# A Nanobody Against a HicA Family Toxin

The surface this nanobody covers is one side of a helix and the neighbouring strands of a bacterial addiction module toxin of the HicA family. Leucine, valine and isoleucine side chains form a nonpolar patch there, bordered by arginines.

Target sequence: MPKLPVVSGAEVIRALVRLGFLVVRQRGSHIVLRMGSSGCVVPNHKALKAGTLAGILKQADVSPDEFIKALRA

Starting nanobody (VHH): QLQLVESGGGLVQAGGSLRLSCTASGSTYPQGWFRQGPGKEREFVASISSQKGRTYYADSVKGRFTISRDNAKNTLYLQMNSLKSEDTAVYYCAAVSFTSPEDFLSHWGKGTRVTVSS

Co-folded model of the target and the binder:
């Protein structure tokens, strides 16, 4: 299992949008994304805590490999 | 100067069809559609990924709506067939600007109204 990089909320959102997610609303510092039946909430912070990114990707049903590829695209 | 212009909405009888268009300017790439019915929160309708062009649909529209993109024209389409009264909503095209690291929020146009009469 590849290690997840240290990233900002903005970088996570950009990667998820590249994968097909849409930002459907913003609630304070939290950004809600949806793609079909999948979805997640991303905190718009400068650096996400170690477990936060992993939780977001699990919620979104996105593998770390898919995420890393989208991040670098 | 970032603009999204939705068009193609109107009044249509149940069972009818409409085709929505969304044209984006600049470095913005439209990615999908959401809609907002009266008194409801915005809901996801359809999206198309930039990486492989995969399409995704809300269960309520799957099989009836088709999303497509013309990259040369920076235009996103939503073909809506077999329309139902519950499809009545303002439809918004969604895009994310990447012109600034801090300006990632989706941009929406003013939307295009779809009214489905029975």

All structures and effects described here come from a structural model and remain unverified predictions. Each mutant is compared with the parent sequence, meaning the best design up to that point. Residues are numbered sequentially along each chain, without an antibody numbering scheme.

## The framework face and the end of CDR3

G32M on the binder: predicted binding is down against the parent sequence. Gly32, on the strand after CDR1, only grazes the target's Leu22. With methionine there, the model finds no reliable binding arrangement, which suggests there is little room for a side chain.

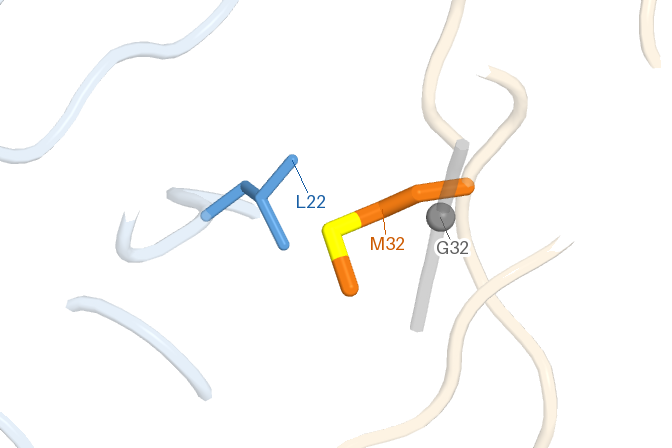
G32M beside target Leu22, with the old side chain in gray, the new one in orange and target residues in blue. In every panel, a dashed line is a polar contact in that particular model; the discussion ignores those that don't recur across predictions.

L105D is expected to improve binding greatly. Leu105, in CDR3, rests against the target's Gln26, whereas aspartate has no lasting partner. Elsewhere, binder Val96 moves from target Val17 to Val23, binder Tyr56 gains target Gly20, and binder Ser50 loses its hydrogen bonds to the backbone of target Arg18. A negative charge may suit this arginine-rich target, but the contacts do not explain so large a gain. Asp105 is carried forward.

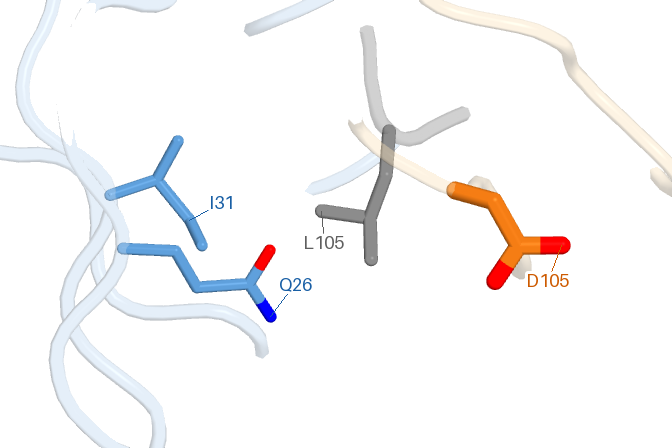
L105D with target Gln26 and Ile31.

For G32Y, the prediction is that binding worsens sharply. Glycine's faint contact with target Leu22 gives way to a complex the model cannot place with confidence. The aromatic ring probably crowds the framework against the target.

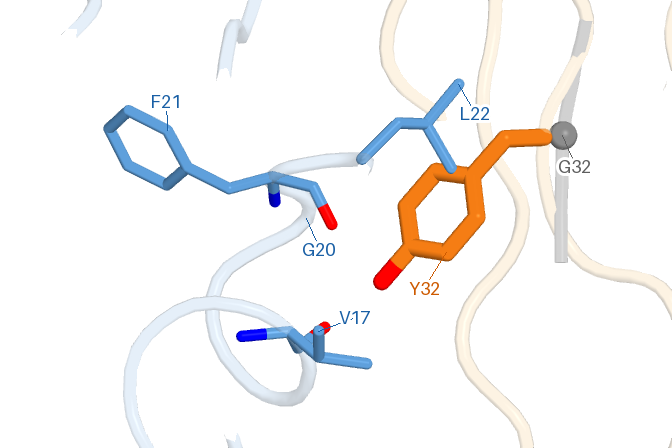
G32Y laid onto the parent's pose, with target Val17, Gly20, Phe21 and Leu22.

Y56M leaves the nanobody about as good a binder in the model. Tyr56, just after CDR2, lies against target Leu19, Gly20 and Met35. Methionine keeps only Met35, while binder Gln31 picks up target Val17. A flexible nonpolar side chain seems an adequate substitute, but it offers no advantage, and tyrosine stays.

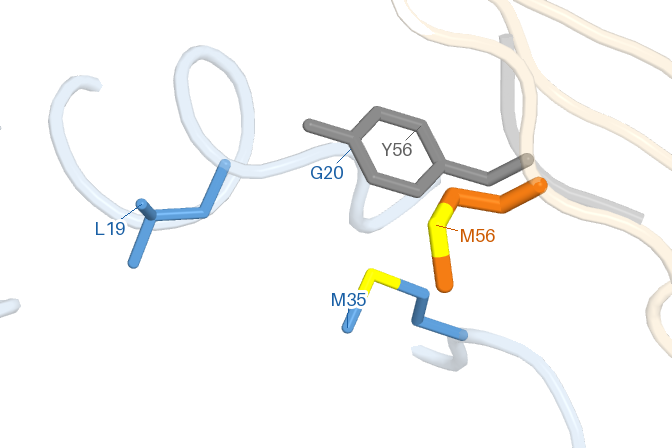
Y56M with target Leu19, Gly20 and Met35.

G32I on the binder: computed binding falls far below that of the parent sequence. Glycine sits just within reach of target Leu22, and with isoleucine no dependable complex forms. A hydrophobic neighbour is apparently no help when the added side chain lacks space.

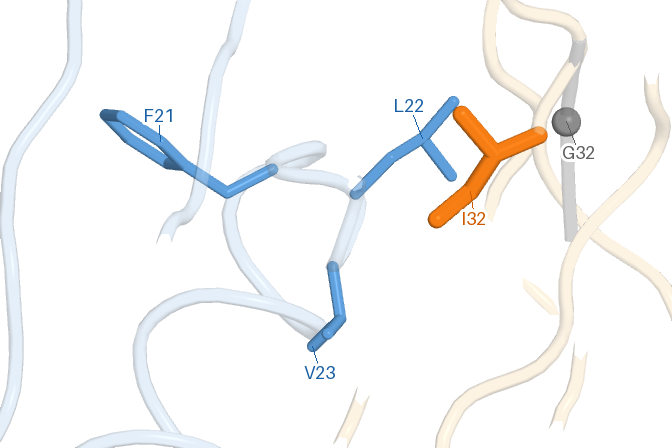
G32I laid onto the parent's pose, with target Phe21, Leu22 and Val23.

S106I is expected to improve binding. In the parent sequence, Ser106 of CDR3 hydrogen-bonds to target Gln26. Isoleucine gives up that bond and nestles against target Val23, Gln26 and Ile31. Covering this largely nonpolar strand surface is probably worth more than a hydrogen bond that water can also supply. Ile106 joins Asp105 in the parent sequence.

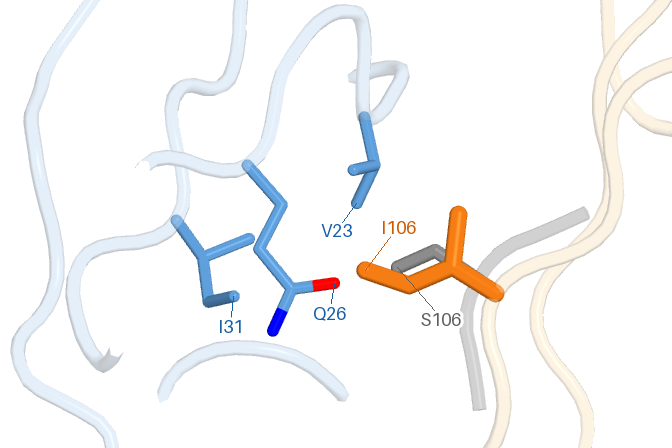
S106I with target Val23, Gln26 and Ile31.

## CDR3 and CDR2 along the helix and strands

With F98E, modelled binding worsens greatly. The ring of Phe98, in CDR3, lies on Ile13 and Arg14 of the target helix, and the glutamate mutant has no convincing placement. Although glutamate could in principle pair with arginine, this site seems to need a broad nonpolar face.

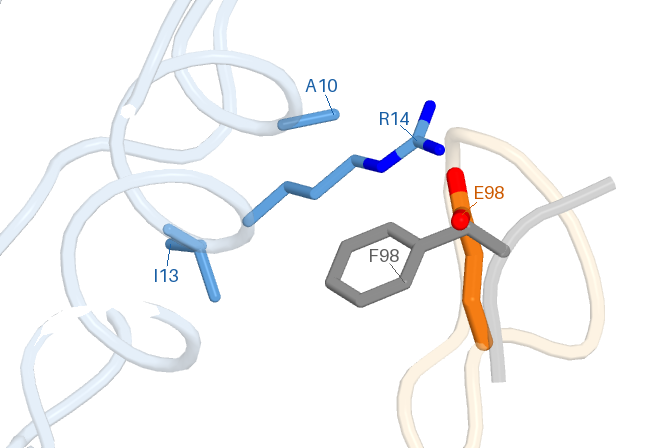
F98E with target Ala10, Ile13 and Arg14.

A94Y leaves the nanobody a much weaker predicted binder. Ala94, at the base of CDR3, just brushes target Val23. Tyrosine reaches target Leu22 and hydrogen-bonds to the backbone of Val23, but binder Arg42 loses its hydrogen bond to the backbone of target Val24 and its contact with Arg25. The ring may wedge the framework away, so new local contacts need not mean a better interface.

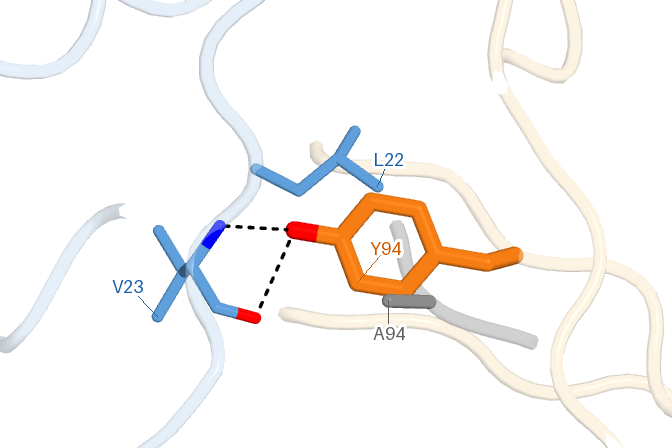
A94Y with target Leu22 and Val23.

S50G on the binder: predicted binding is about level with the parent sequence. Ser50 of CDR2 now has only a marginal contact with target Arg18, and glycine has no persistent one. The hydroxyl seems to contribute little, and the swap is not kept.

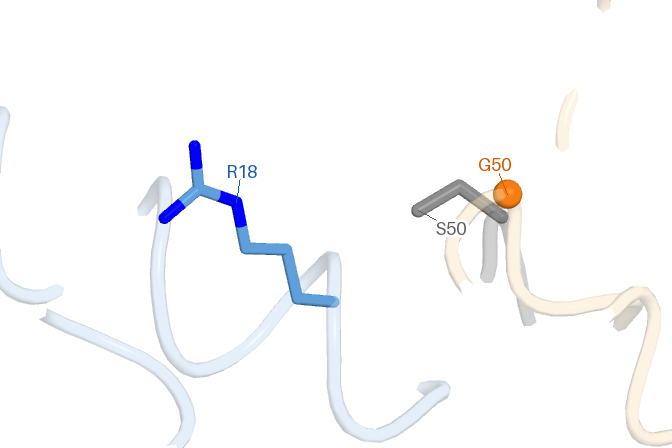
S50G with target Arg18.

A94W is expected to weaken binding severely. Where alanine skims target Val23, tryptophan leaves the model without a trustworthy arrangement. Taken with the tyrosine mutant, this suggests that the base of CDR3 cannot hold a large ring.

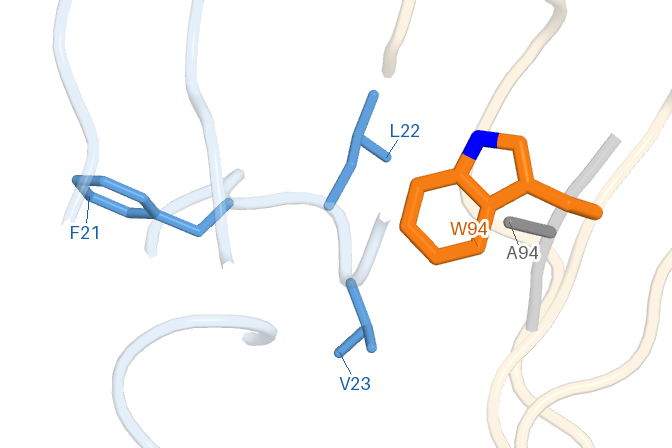
A94W with target Phe21, Leu22 and Val23.

In the case of S100E, computed binding holds. This CDR3 residue hydrogen-bonds to target Arg14 through its own backbone, which either amino acid can do. Binder Glu102 gains a contact with target Ser8, but the new carboxylate forms no salt bridge. Serine stays.

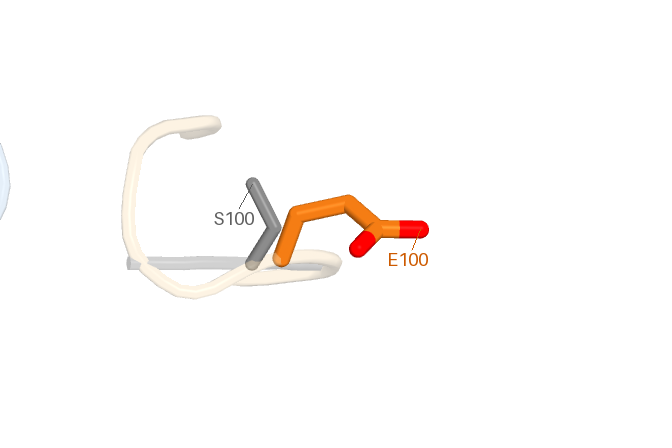
S100E, with no target residue close enough to be drawn.

S49L leaves the nanobody a roughly equal binder by prediction. Ser49 of CDR2 lightly touches target Arg18 and Gly20. Leucine extends that glancing contact to Val17 and Leu19, and binder Arg42 gains packing against target Val24. The larger side chain apparently buries too little to matter, and it is not adopted.

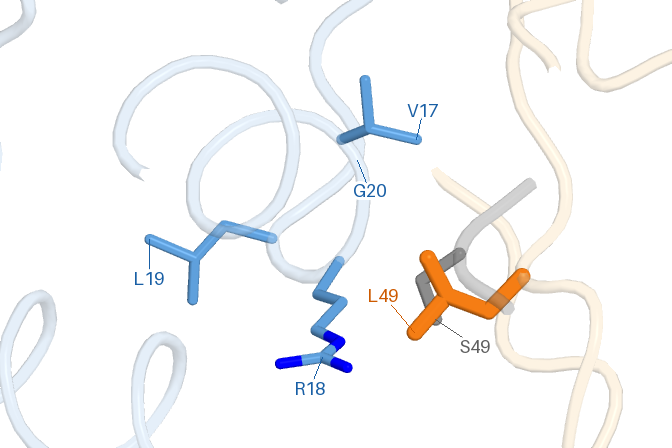
S49L with target Val17, Arg18, Leu19 and Gly20.

F98L on the binder: modelled binding is far down from the parent sequence. Phenylalanine covers target Ile13 and Arg14, while leucine yields no well-defined complex. Since leucine and glutamate both fare badly, hydrophobicity alone seems insufficient, and the ring's size or flatness probably matters.

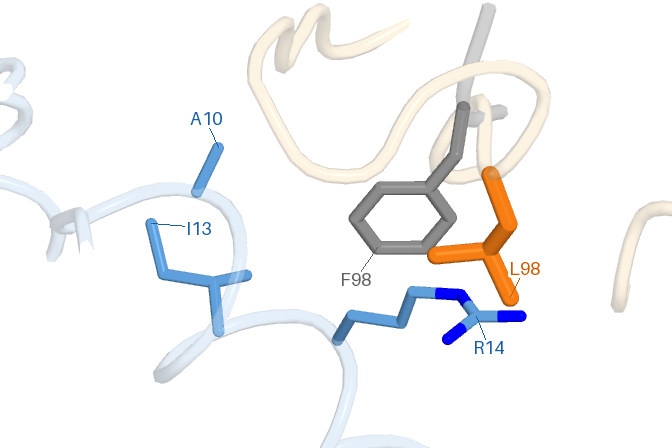
F98L with target Ala10, Ile13 and Arg14.

F104A is expected to weaken binding greatly. Phe104 of CDR3 sits among the target's Ala10 and Ile13 on the helix, Ile31 on a strand and Asn44 in a loop. With alanine, the model cannot settle how the partners meet. A methyl group presumably leaves this mostly hydrophobic pocket unfilled.

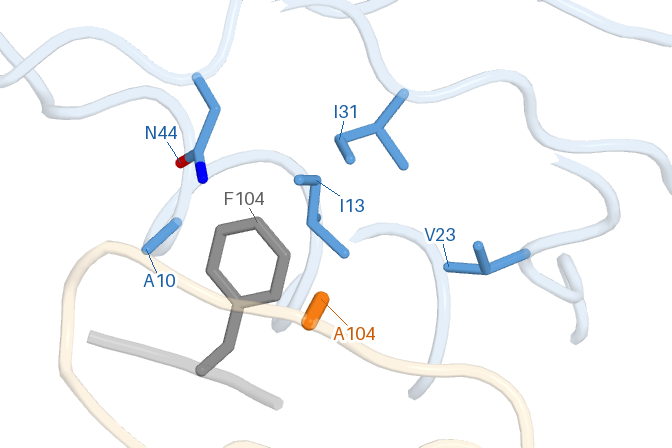
F104A with target Ala10, Ile13, Val23, Ile31 and Asn44.

## Where CDR1 meets the framework

For Q31L, the prediction is that binding holds. At the end of CDR1, glutamine and leucine both lean on target Val17. The contact seems to need only a side chain of moderate size, with no benefit from greater hydrophobicity. Glutamine stays.

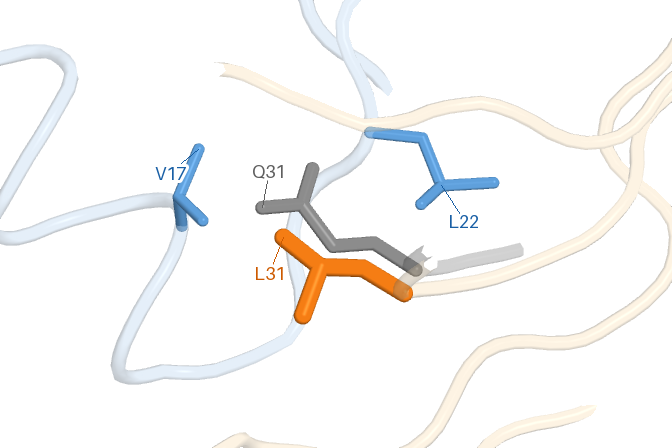
Q31L with target Val17 and Leu22.

G32Y, now made in the parent sequence that includes Ile106, leaves a far weaker predicted binder. Glycine's slight contact with target Leu22 becomes a slight contact with Val23, and the nanobody shifts on the target. Binder Glu41 gains a salt bridge to target Arg27, while binder Phe44 and Tyr56 pick up target Val24 and Leu22, respectively. Binder Arg42, however, loses its hold on the target's Val24 backbone and Arg25, as it does with A94Y. The added bulk appears to force a poorer fit.

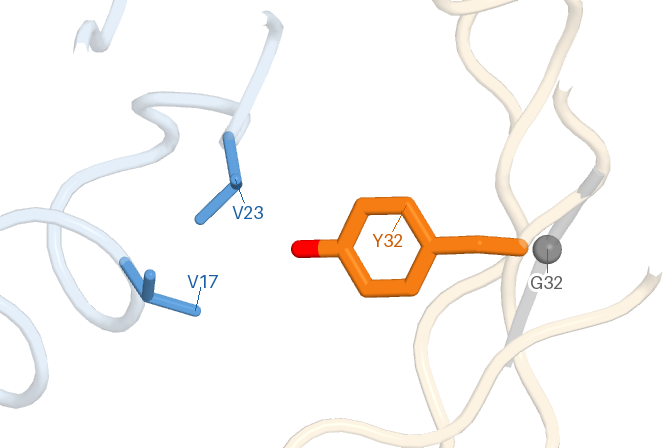
G32Y with target Val17 and Val23, showing the parent binder laid onto the new pose.

## What this surface wants from a binder

The best design overall carries L105D and S106I. It is predicted to bind far better than the starting nanobody, although confidence in its modelled interface is only moderate.

Final sequence: QLQLVESGGGLVQAGGSLRLSCTASGSTYPQGWFRQGPGKEREFVASISSQKGRTYYADSVKGRFTISRDNAKNTLYLQMNSLKSEDTAVYYCAAVSFTSPEDFDIHWGKGTRVTVSS

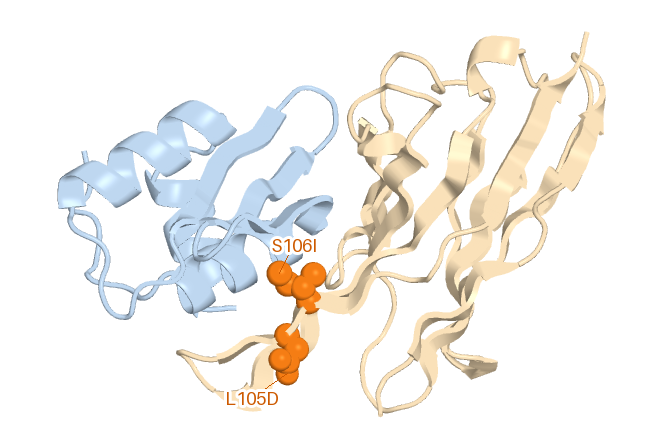
The whole final complex, with the target in pale blue, the binder in pale orange and the side chains changed by L105D and S106I as orange spheres.

The predictions favor a CDR3 that covers the target's nonpolar patch with well-fitting side chains. That means an aromatic Phe98 over target Ile13 and Arg14, a bulky Phe104 between helix and strand, and a branched, hydrophobic Ile106 against target Val23 and Ile31. Between the last two, position 105 does much better as aspartate than as leucine, for reasons the contacts leave open.

The framework supports this loop in the model. Binder Arg42 and Trp108 hydrogen-bond to the target backbone at Val24 and Val23, respectively, and binder Phe44 covers target Leu22 and Met35, though no swap tests these three directly. Binder positions 31, 49, 50, 56 and 100 tolerate the swaps tried without gaining from them.

The predictions argue against removing the ring at binder position 98 or 104, and against adding bulk where the nanobody's body approaches target Leu22 and Val23. There they favor keeping Gly32 and a small Ala94.